Interviewer: The target is the mycothiol-dependent maleylpyruvate isomerase metal-binding domain-containing protein from an Anaerolineaceae bacterium.

Target sequence: MATQREICAANSASCEELTHFVNSLNEKQLGTAMPAGWTVSGVLCHLVYWDFRAITLLKQWQSTGITPTPNDFDLVNEAMRPLLLAIEPQKAVTLVIDYAQQIDSLIESLPESFFNSVQETGKTVILNRGIHRHTHMSEIKAILGFKATEIAPDSHLEP

Starting minibinder sequence: QTLLELSGIDFNKISKKDFDELVSYMEQEKHDEAIKKLRKNFKKARKLSKDAAEAILYRAAFGIH

The predicted pose of the binder on its target:
């Protein structure tokens, strides 16, 4: 199993990568349609929501003990989508960086024994924040074709 | 529809051993190795950009929604 130090270093690296990536996006890119009725900025807000949920969950577990969580991700995502899409695109950029930093700091601050207890549940994605960040950065890059704004885009997926 | 759904890739069509190896590569952040294995097992994956293949692998390997 990766140590708390190793996980925190990986989180810090992915947070820097996320920060650089989202700061590179212009207004047109942020408004670009993503699958399932999302926009690029909406997907950033999706990261914000799940970071805040992870913060809330970890704090509750520290207080009351580790408990099972519901497996209703699709319902939550569908219900949250219209609310998350209402957040202004530049605010989405600010929030995604802010909450990524907050969850990383929280995980760094966890007592080692509590960190290990969470890790032993097998809920690795809660502690390794890079998994979720890379999932959605890769999706956004795939949709945008991730070409420089000065270069003529070839931004679609291969058939 | 997610990129995974749009790709037409069905991970139920490979062995558990091959799927577990893909997951292992993703856990180790060996993205190029995971992509090579994905493209070897699925013809539809050979036309995906690296970014699209990576996104699909993250969702499949870690159950990301």
């Amino acid at each position: 199993m990766a140590t708390q130090r190793e996980i925190c270093a990986a989180n810090s690296a992915s947070c820097e990568e996320l920060t650089h990536f989202v700061n590179s996006l212009n207004e047109k890119q942020l408004g670009t349609a993503m699958p399932a009725g999302w926009t690029v900025s909406g997907v950033l807000c999706h990261l914000v929501y799940w970071d805040f949920r992870a913060i809330t969950l970890l704090k509750q577990w520290q207080s009351t003990g580790i408990t099972p969580t519901p497996n209703d991700f699709d319902l939550v995502n569908e219900a949250m989508r219209p609310l998350l899409l209402a957040i202004e695109p530049q605010k989405a950029v600010t929030l995604v960086i802010d909450y990524a930093q907050q969850i990383d700091s929280l995980i760094e601050s966890l007592p080692e024994s509590f960190f290990n207890s969470v890790q032993e549940t097998g809920k690795t994605v809660i502690l390794n924040r890079g998994i979720h960040r890379h999932t959605h950065m890769s999706e956004i890059k795939a949709i945008l074709g991730f070409k420089a704004t000065e270069i003529a885009p070839d931004s679609h997926l291969e058939p | 529809q997610t990129l995974l759904e749009l790709s037409g890739i069905d991970f139920n069509k490979i062995s558990k051993k091959d799927f577990d190896e893909l997951v292992s590569y993703m856990e180790q952040e060996k993205h190029d190795e995971a992509i090579k294995k994905l493209r070897k097992n699925f013809k539809k994956a050979r036309k995906l950009s690296k970014d699209a293949a990576e996104a699909i692998l993250y969702r499949a390997a870690f159950g990301i929604h």

Designer: Every structure and binding effect here is computed rather than measured.

Interviewer: The first trial changes the binder's Lys43 to Pro and His65 to Pro. Would that compromise its hold?

Designer: Yes, severely, the predictions say. The terminal His65 rests against the target's Phe73 and hydrogen-bonds to Asp74 and, through backbone, Asn77. Proline keeps only the Phe73 contact. Position 43 makes no lasting target contact, but proline could disrupt helix 4, so either replacement may be responsible.

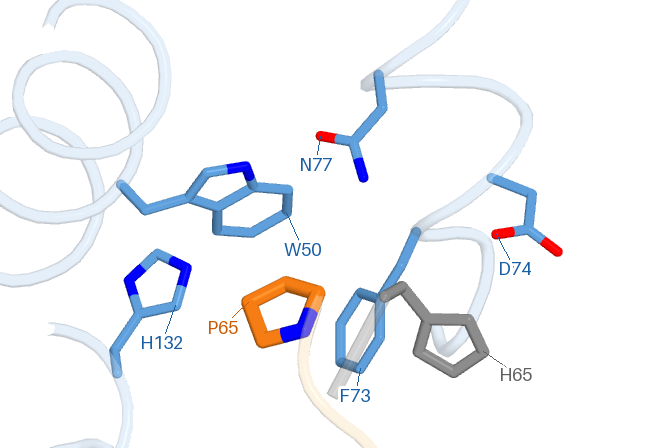
His65 to Pro near the target's Phe73, Asp74 and Asn77, with the old side chain gray, the new one orange and target residues blue. Here and below, any dashes link polar atoms that lie close in one sampled model; the text goes by what most predictions agree on, which may be fewer bonds.

Interviewer: Is binding preserved with Tyr58 to Gln and Phe62 to Met?

Designer: No, predicted binding falls sharply. In helix 5, Tyr58 lies against the target's Ile131, His134 and Thr135, and Phe62 also covers Ile131. The variant has no reliable placement, perhaps because flexible chains replace both broad rings.

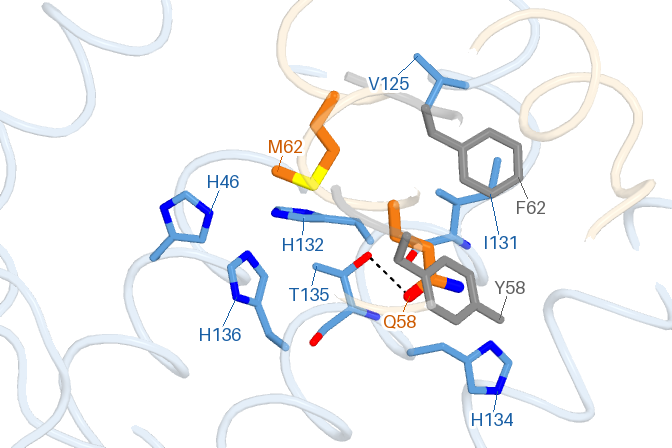
Tyr58 to Gln and Phe62 to Met near the target's Ile131, His134 and Thr135.

Interviewer: Would Asp51 to His bind better or worse than the incumbent?

Designer: Far worse, by prediction. Asp51, early in helix 5, touches the target's Lys141 and Ala142, and its negative charge may complement that lysine. The histidine variant cannot be docked with confidence, so the cause stays uncertain.

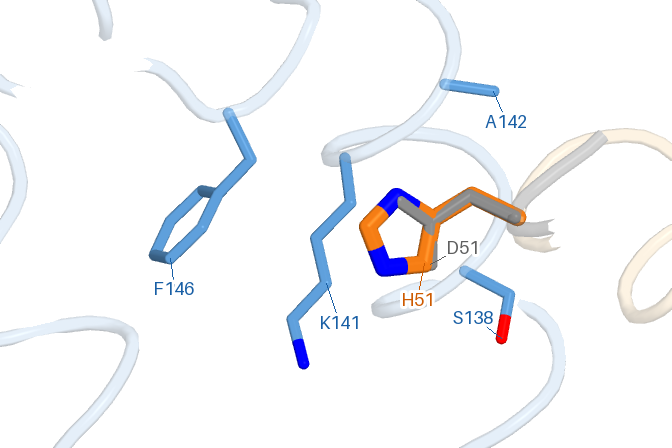
Asp51 to His, laid onto the earlier pose, near the target's Lys141 and Ala142.

Interviewer: Is Ala52 to Pro likely to make the binder stickier?

Designer: No, likely much less sticky. Ala52 only grazes the target's Ala142, yet no dependable pose emerges with proline. Lacking a backbone NH, proline may distort the helix that carries most of the interface.

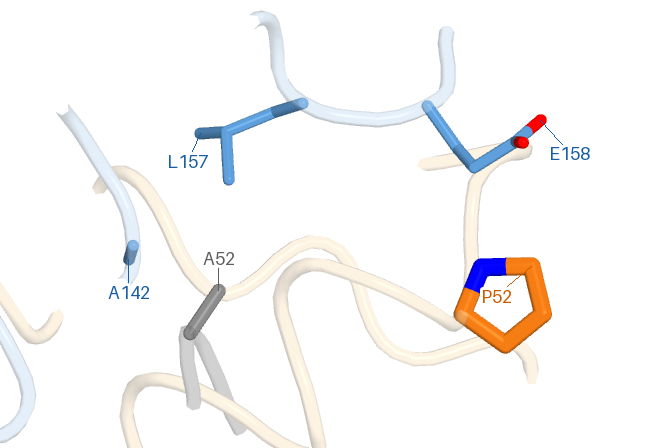
Ala52 to Pro, laid onto the earlier pose, near the target's Ala142.

Interviewer: Would Tyr58 to Trp weaken the hold?

Designer: Yes, the modelled hold weakens greatly. Tryptophan meets the same target residues as tyrosine, Ile131, His134 and Thr135, so the contacts don't explain it. The site may be particular about ring shape.

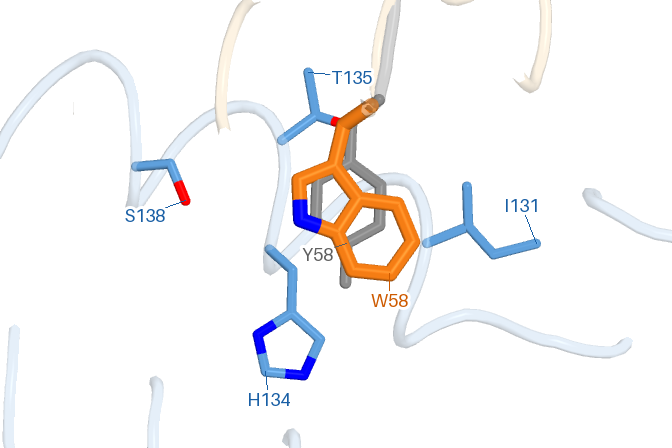
Tyr58 to Trp beside the target's Ile131, His134 and Thr135.

Interviewer: Does binding survive Leu3 to Tyr?

Designer: It is predicted to be reduced. Leu3, in helix 1, leans on the target's Glu139. Tyrosine adds Ala142 and Ile143, with a hydrogen bond to the latter's backbone, and the binder's Thr2 reaches the target's Pro35. But the binder shifts, so these gains may cost it a better fit overall.

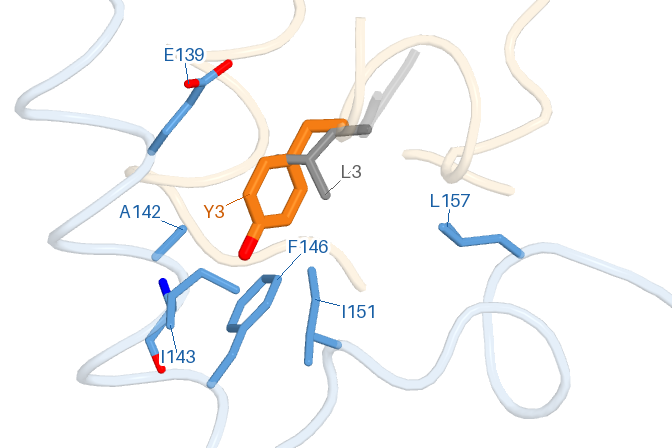
Leu3 to Tyr beside the target's Glu139, Ala142 and Ile143.

Interviewer: How do Gln1 to Asn and Phe62 to Tyr compare with the incumbent?

Designer: About the same in predicted binding. Gln1 just brushes the target's Pro35 and Ala36, while Asn1 settles against Ala36 with a backbone-to-backbone hydrogen bond. Tyr62 keeps a ring on the target's Ile131, as phenylalanine does. Neither replacement is carried forward.

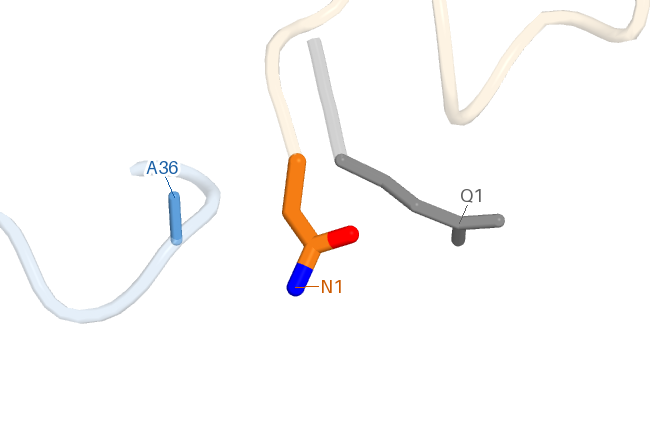
Gln1 to Asn beside the target's Ala36.

Interviewer: Would Tyr58 to Thr make it stickier?

Designer: No, it is expected to be far less sticky, with no convincing bound position. Threonine is probably too short to span the target's Ile131, His134 and Thr135, and its branching suits a helix poorly. A smaller and a larger side chain have now each fared badly here.

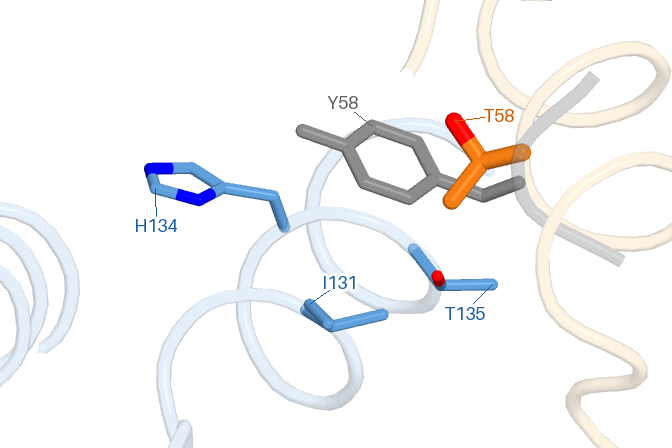
Tyr58 to Thr near the target's Ile131, His134 and Thr135.

Interviewer: Would Leu3 to Phe with Lys47 to Leu loosen the hold?

Designer: Unlikely; it probably stays about the same. Phe3 retains the target's Glu139 and adds Pro35, Ala142 and Ile143, while position 47, in helix 4, has no persistent contact either way. Again, touching more from position 3 brings no evident gain, and the starting design remains the incumbent.

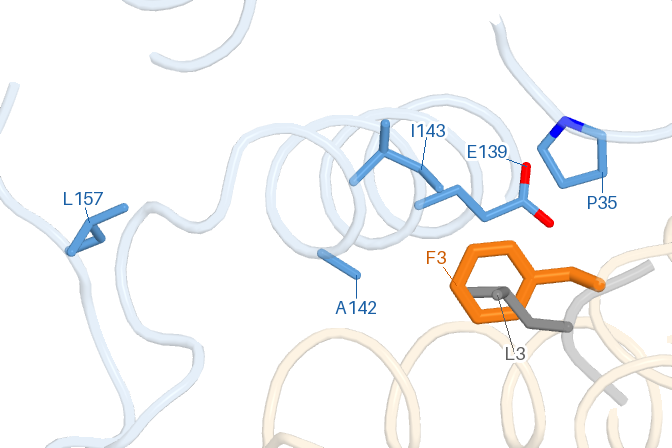
Leu3 to Phe beside the target's Pro35, Glu139, Ala142 and Ile143.

Interviewer: Is binding preserved with Leu6 to Lys?

Designer: Preserved and improved, in the prediction, and this becomes the incumbent. Neither residue at this helix 1 position makes steady contact with the target, so the contacts offer no explanation. Lysine may simply suit the solvent better or favor the binder's fold.

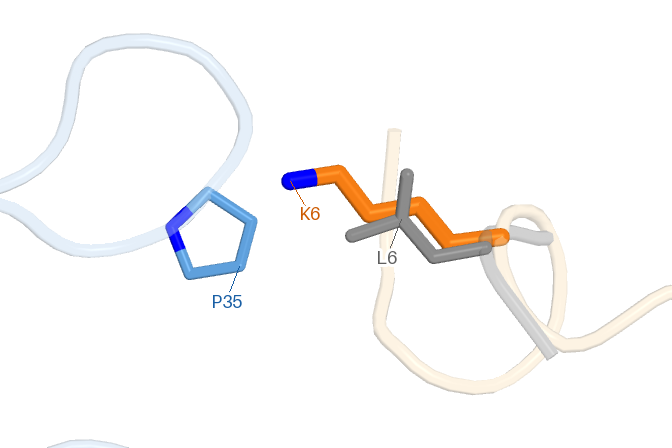
Leu6 to Lys, with the target's Pro35 nearby.

Interviewer: With Lys6 in place, is Ala55 to Lys better or worse?

Designer: Much worse, as computed. Ala55 sits in the middle of helix 5, against the target's Ser138 and Glu139. Lysine might seem a good partner for that glutamate, but the variant finds no reliable pose. There is probably too little room between the helices.

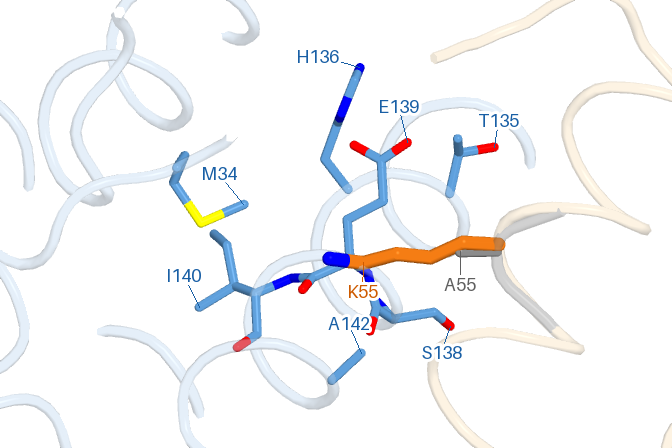
Ala55 to Lys, laid onto the earlier pose, near the target's Ser138 and Glu139.

Interviewer: Is Asp51 to His likely to add stickiness on this Lys6 background?

Designer: No, likely about unchanged, and it is not kept. The pose shifts, though. Instead of meeting the target's Lys141 and Ala142, position 51 lies against Tyr49, Trp50, Arg53 and Val76, hydrogen-bonding to Tyr49 and Arg53. The same replacement fares far worse on the starting design, so its effect seems to depend on context.

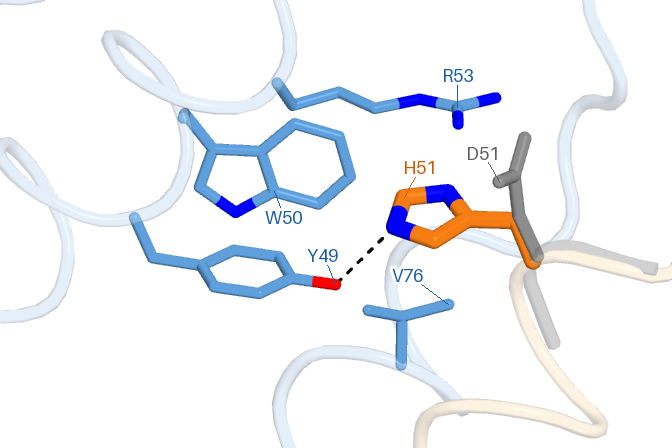
Asp51 to His, with the old binder laid onto the new pose, near the target's Tyr49, Trp50, Arg53 and Val76.

Interviewer: Would Asn41 to Leu together with Asp51 to His compromise the hold?

Designer: Yes, the predicted loss is large. The binder takes a different pose, in which position 51 leaves the target's Lys141 and Ala142 and finds no stable partner. Position 41, in helix 3, has no regular target contact before or after, so leucine's influence is presumably indirect.

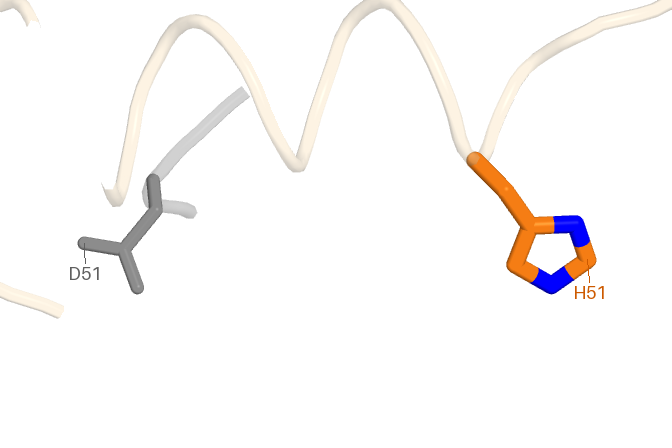
Asp51 to His, with the old binder laid onto the new pose and no target residue close enough to draw.

Interviewer: Is binding preserved when Asp51 to His comes with Glu54 to Ile?

Designer: Yes, and it is predicted to improve, making this the incumbent. His51 keeps the target's Lys141 and Ala142, adds Phe146 and hydrogen-bonds to the backbone of Lys147. Ile54, a turn along helix 5, gives up glutamate's hydrogen bond to the target's Ser138 but still rests against it. The binder's Glu29 and His31 also reach the target's His134, Glu29 with a hydrogen bond.

Histidine alone gives no gain, so isoleucine may help seat the helix where that ring is useful. Without a variant carrying only Ile54, I credit the pair.

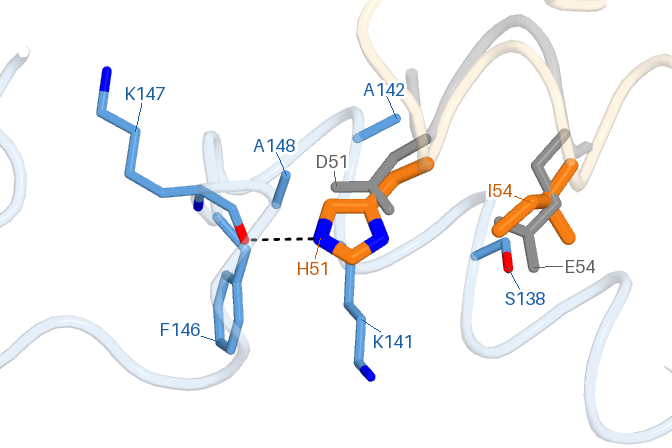
Asp51 to His and Glu54 to Ile beside the target's Ser138, Lys141, Ala142, Phe146 and Lys147.

Interviewer: Would Arg59 to Tyr bind better or worse than that design?

Designer: Far worse, the modelling suggests. Arg59, in helix 5, forms a salt bridge with the target's Glu139. Tyrosine hydrogen-bonds to Glu139 and touches Thr135, but has no positive charge. The binder's tail also adjusts, with Ile64 gaining the target's His132 and His65 losing its packing against Asp74. I infer that the charge pairing matters.

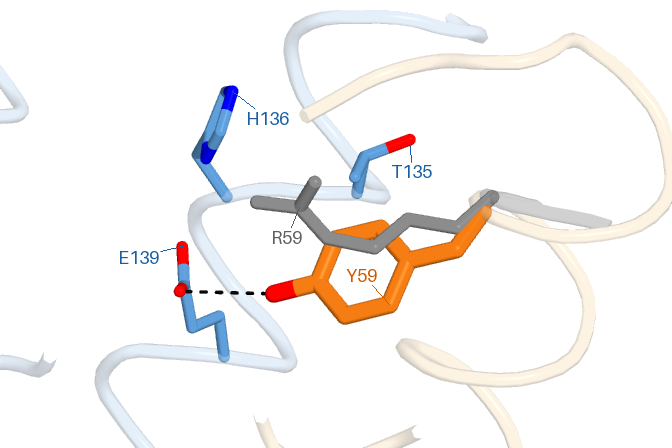
Arg59 to Tyr beside the target's Thr135 and Glu139.

Interviewer: Are Lys50 to Pro and Phe62 to Tyr likely to make it stickier?

Designer: No, likely less sticky. Position 50 still touches the target's Ala148, and position 62 its Ile131, but the binder's Glu29 and His31 lose the target's His134. Since Tyr62 appears in an earlier neutral pair, I suspect proline at the start of helix 5, though this trial cannot separate them.

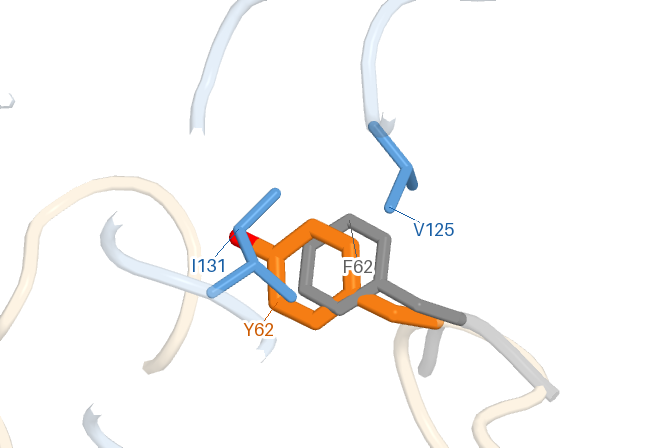
Phe62 to Tyr near the target's Val125 and Ile131.

Interviewer: Would Lys50 to Asp with Ala52 to Gly weaken the hold?

Designer: Yes, probably by a lot. Local contacts persist, with Asp50 on the target's Ala148 and Gly52 skimming Ala142. Farther away, the binder's Glu29 loses the target's His134, and His65 stops packing against Asp74. Glycine may loosen helix 5, or the charge reversal may disturb its seating.

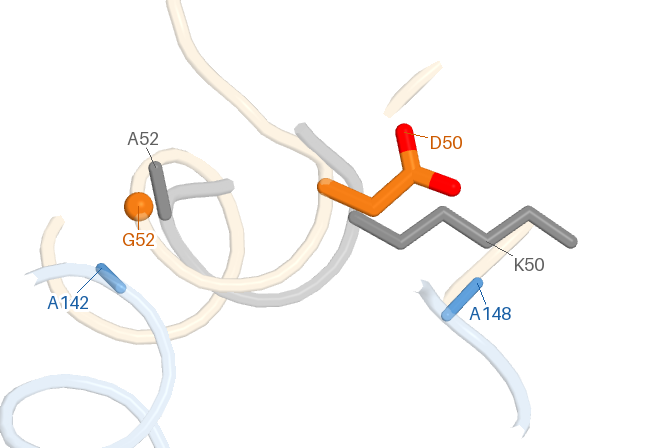
Lys50 to Asp and Ala52 to Gly near the target's Ala142 and Ala148.

Interviewer: Does binding survive Tyr58 to His and His65 to Leu?

Designer: It is predicted to drop steeply, leaving no trustworthy pose. Histidine offers a smaller, more polar ring to the target's Ile131, His134 and Thr135. Leucine's side chain cannot reproduce His65's hydrogen bond to the target's Asp74. Either could account for the loss.

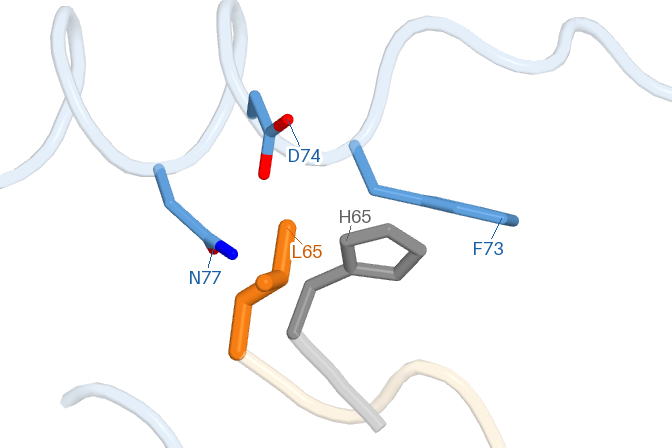
His65 to Leu near the target's Phe73, Asp74 and Asn77.

Interviewer: Are His51 to Glu and His65 to Glu better or worse than the incumbent?

Designer: Worse, by prediction. Glu51 keeps the target's Lys141 and Ala142 and hydrogen-bonds to Ser138, but loses Phe146 and the Lys147 backbone. Glu65 exchanges the target's Phe73, Asp74 and Asn77 for a backbone hydrogen bond with His46, and sits near Asp74, where like charges probably repel. Both could contribute.

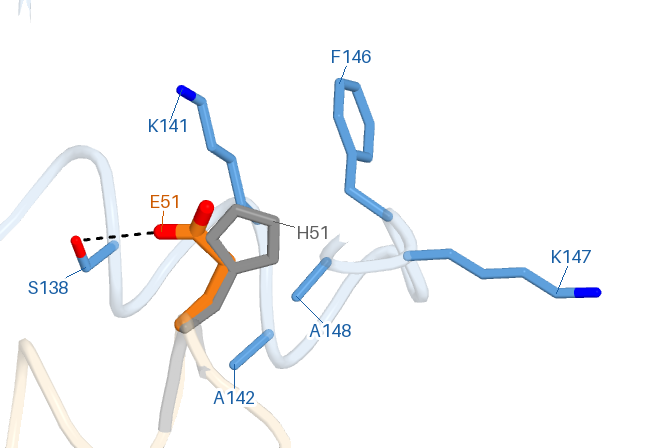
His51 to Glu near the target's Ser138, Lys141, Ala142, Phe146 and Lys147.

Interviewer: Which design comes out best overall?

Designer: The one carrying Leu6 to Lys, Asp51 to His and Glu54 to Ile. It is predicted to bind far better than the start, with a confidently modelled interface.

Final sequence: QTLLEKSGIDFNKISKKDFDELVSYMEQEKHDEAIKKLRKNFKKARKLSKHAAIAILYRAAFGIH

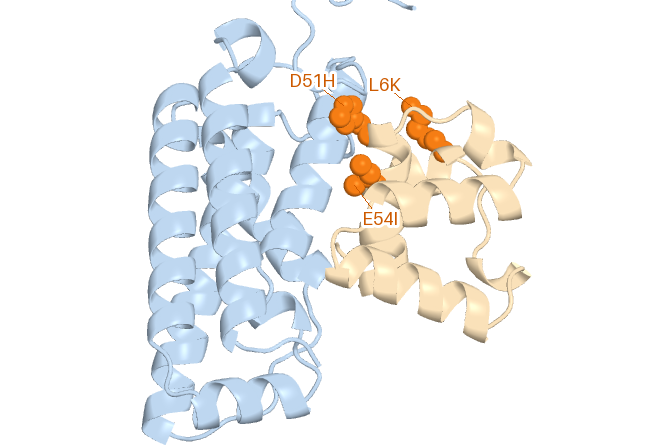
The whole final complex, with the target pale blue, the binder pale orange and side chains that differ from the start as orange spheres.

Interviewer: What does this target want from a binder?

Designer: The predictions favor an intact helix 5 laid along the target's surface from Ile131 to Ala142. They favor tyrosine at binder position 58 against Ile131, His134 and Thr135, an aromatic ring at 62 over Ile131, a small alanine at 55 against Ser138 and Glu139, and a positive arginine at 59 paired with Glu139.

At one end, they favor His51 together with Ile54, reaching the target's Phe146 and Lys147 backbone. At the other, the binder's Ile64 covers the target's Val125, Ile131 and Thr135, while His65 engages Phe73, Asp74 and Asn77. The binder's Glu29 and His31 add support at the target's His134, and lysine is preferred to leucine at binder position 6, outside the contact surface.

They argue against resizing Tyr58, crowding position 55, removing the charge at 59 or putting proline at 52. Less certainly, because these come in pairs, they disfavor replacing Lys50 or His65 and putting glycine at 52. Larger rings at position 3 add contacts without a predicted benefit.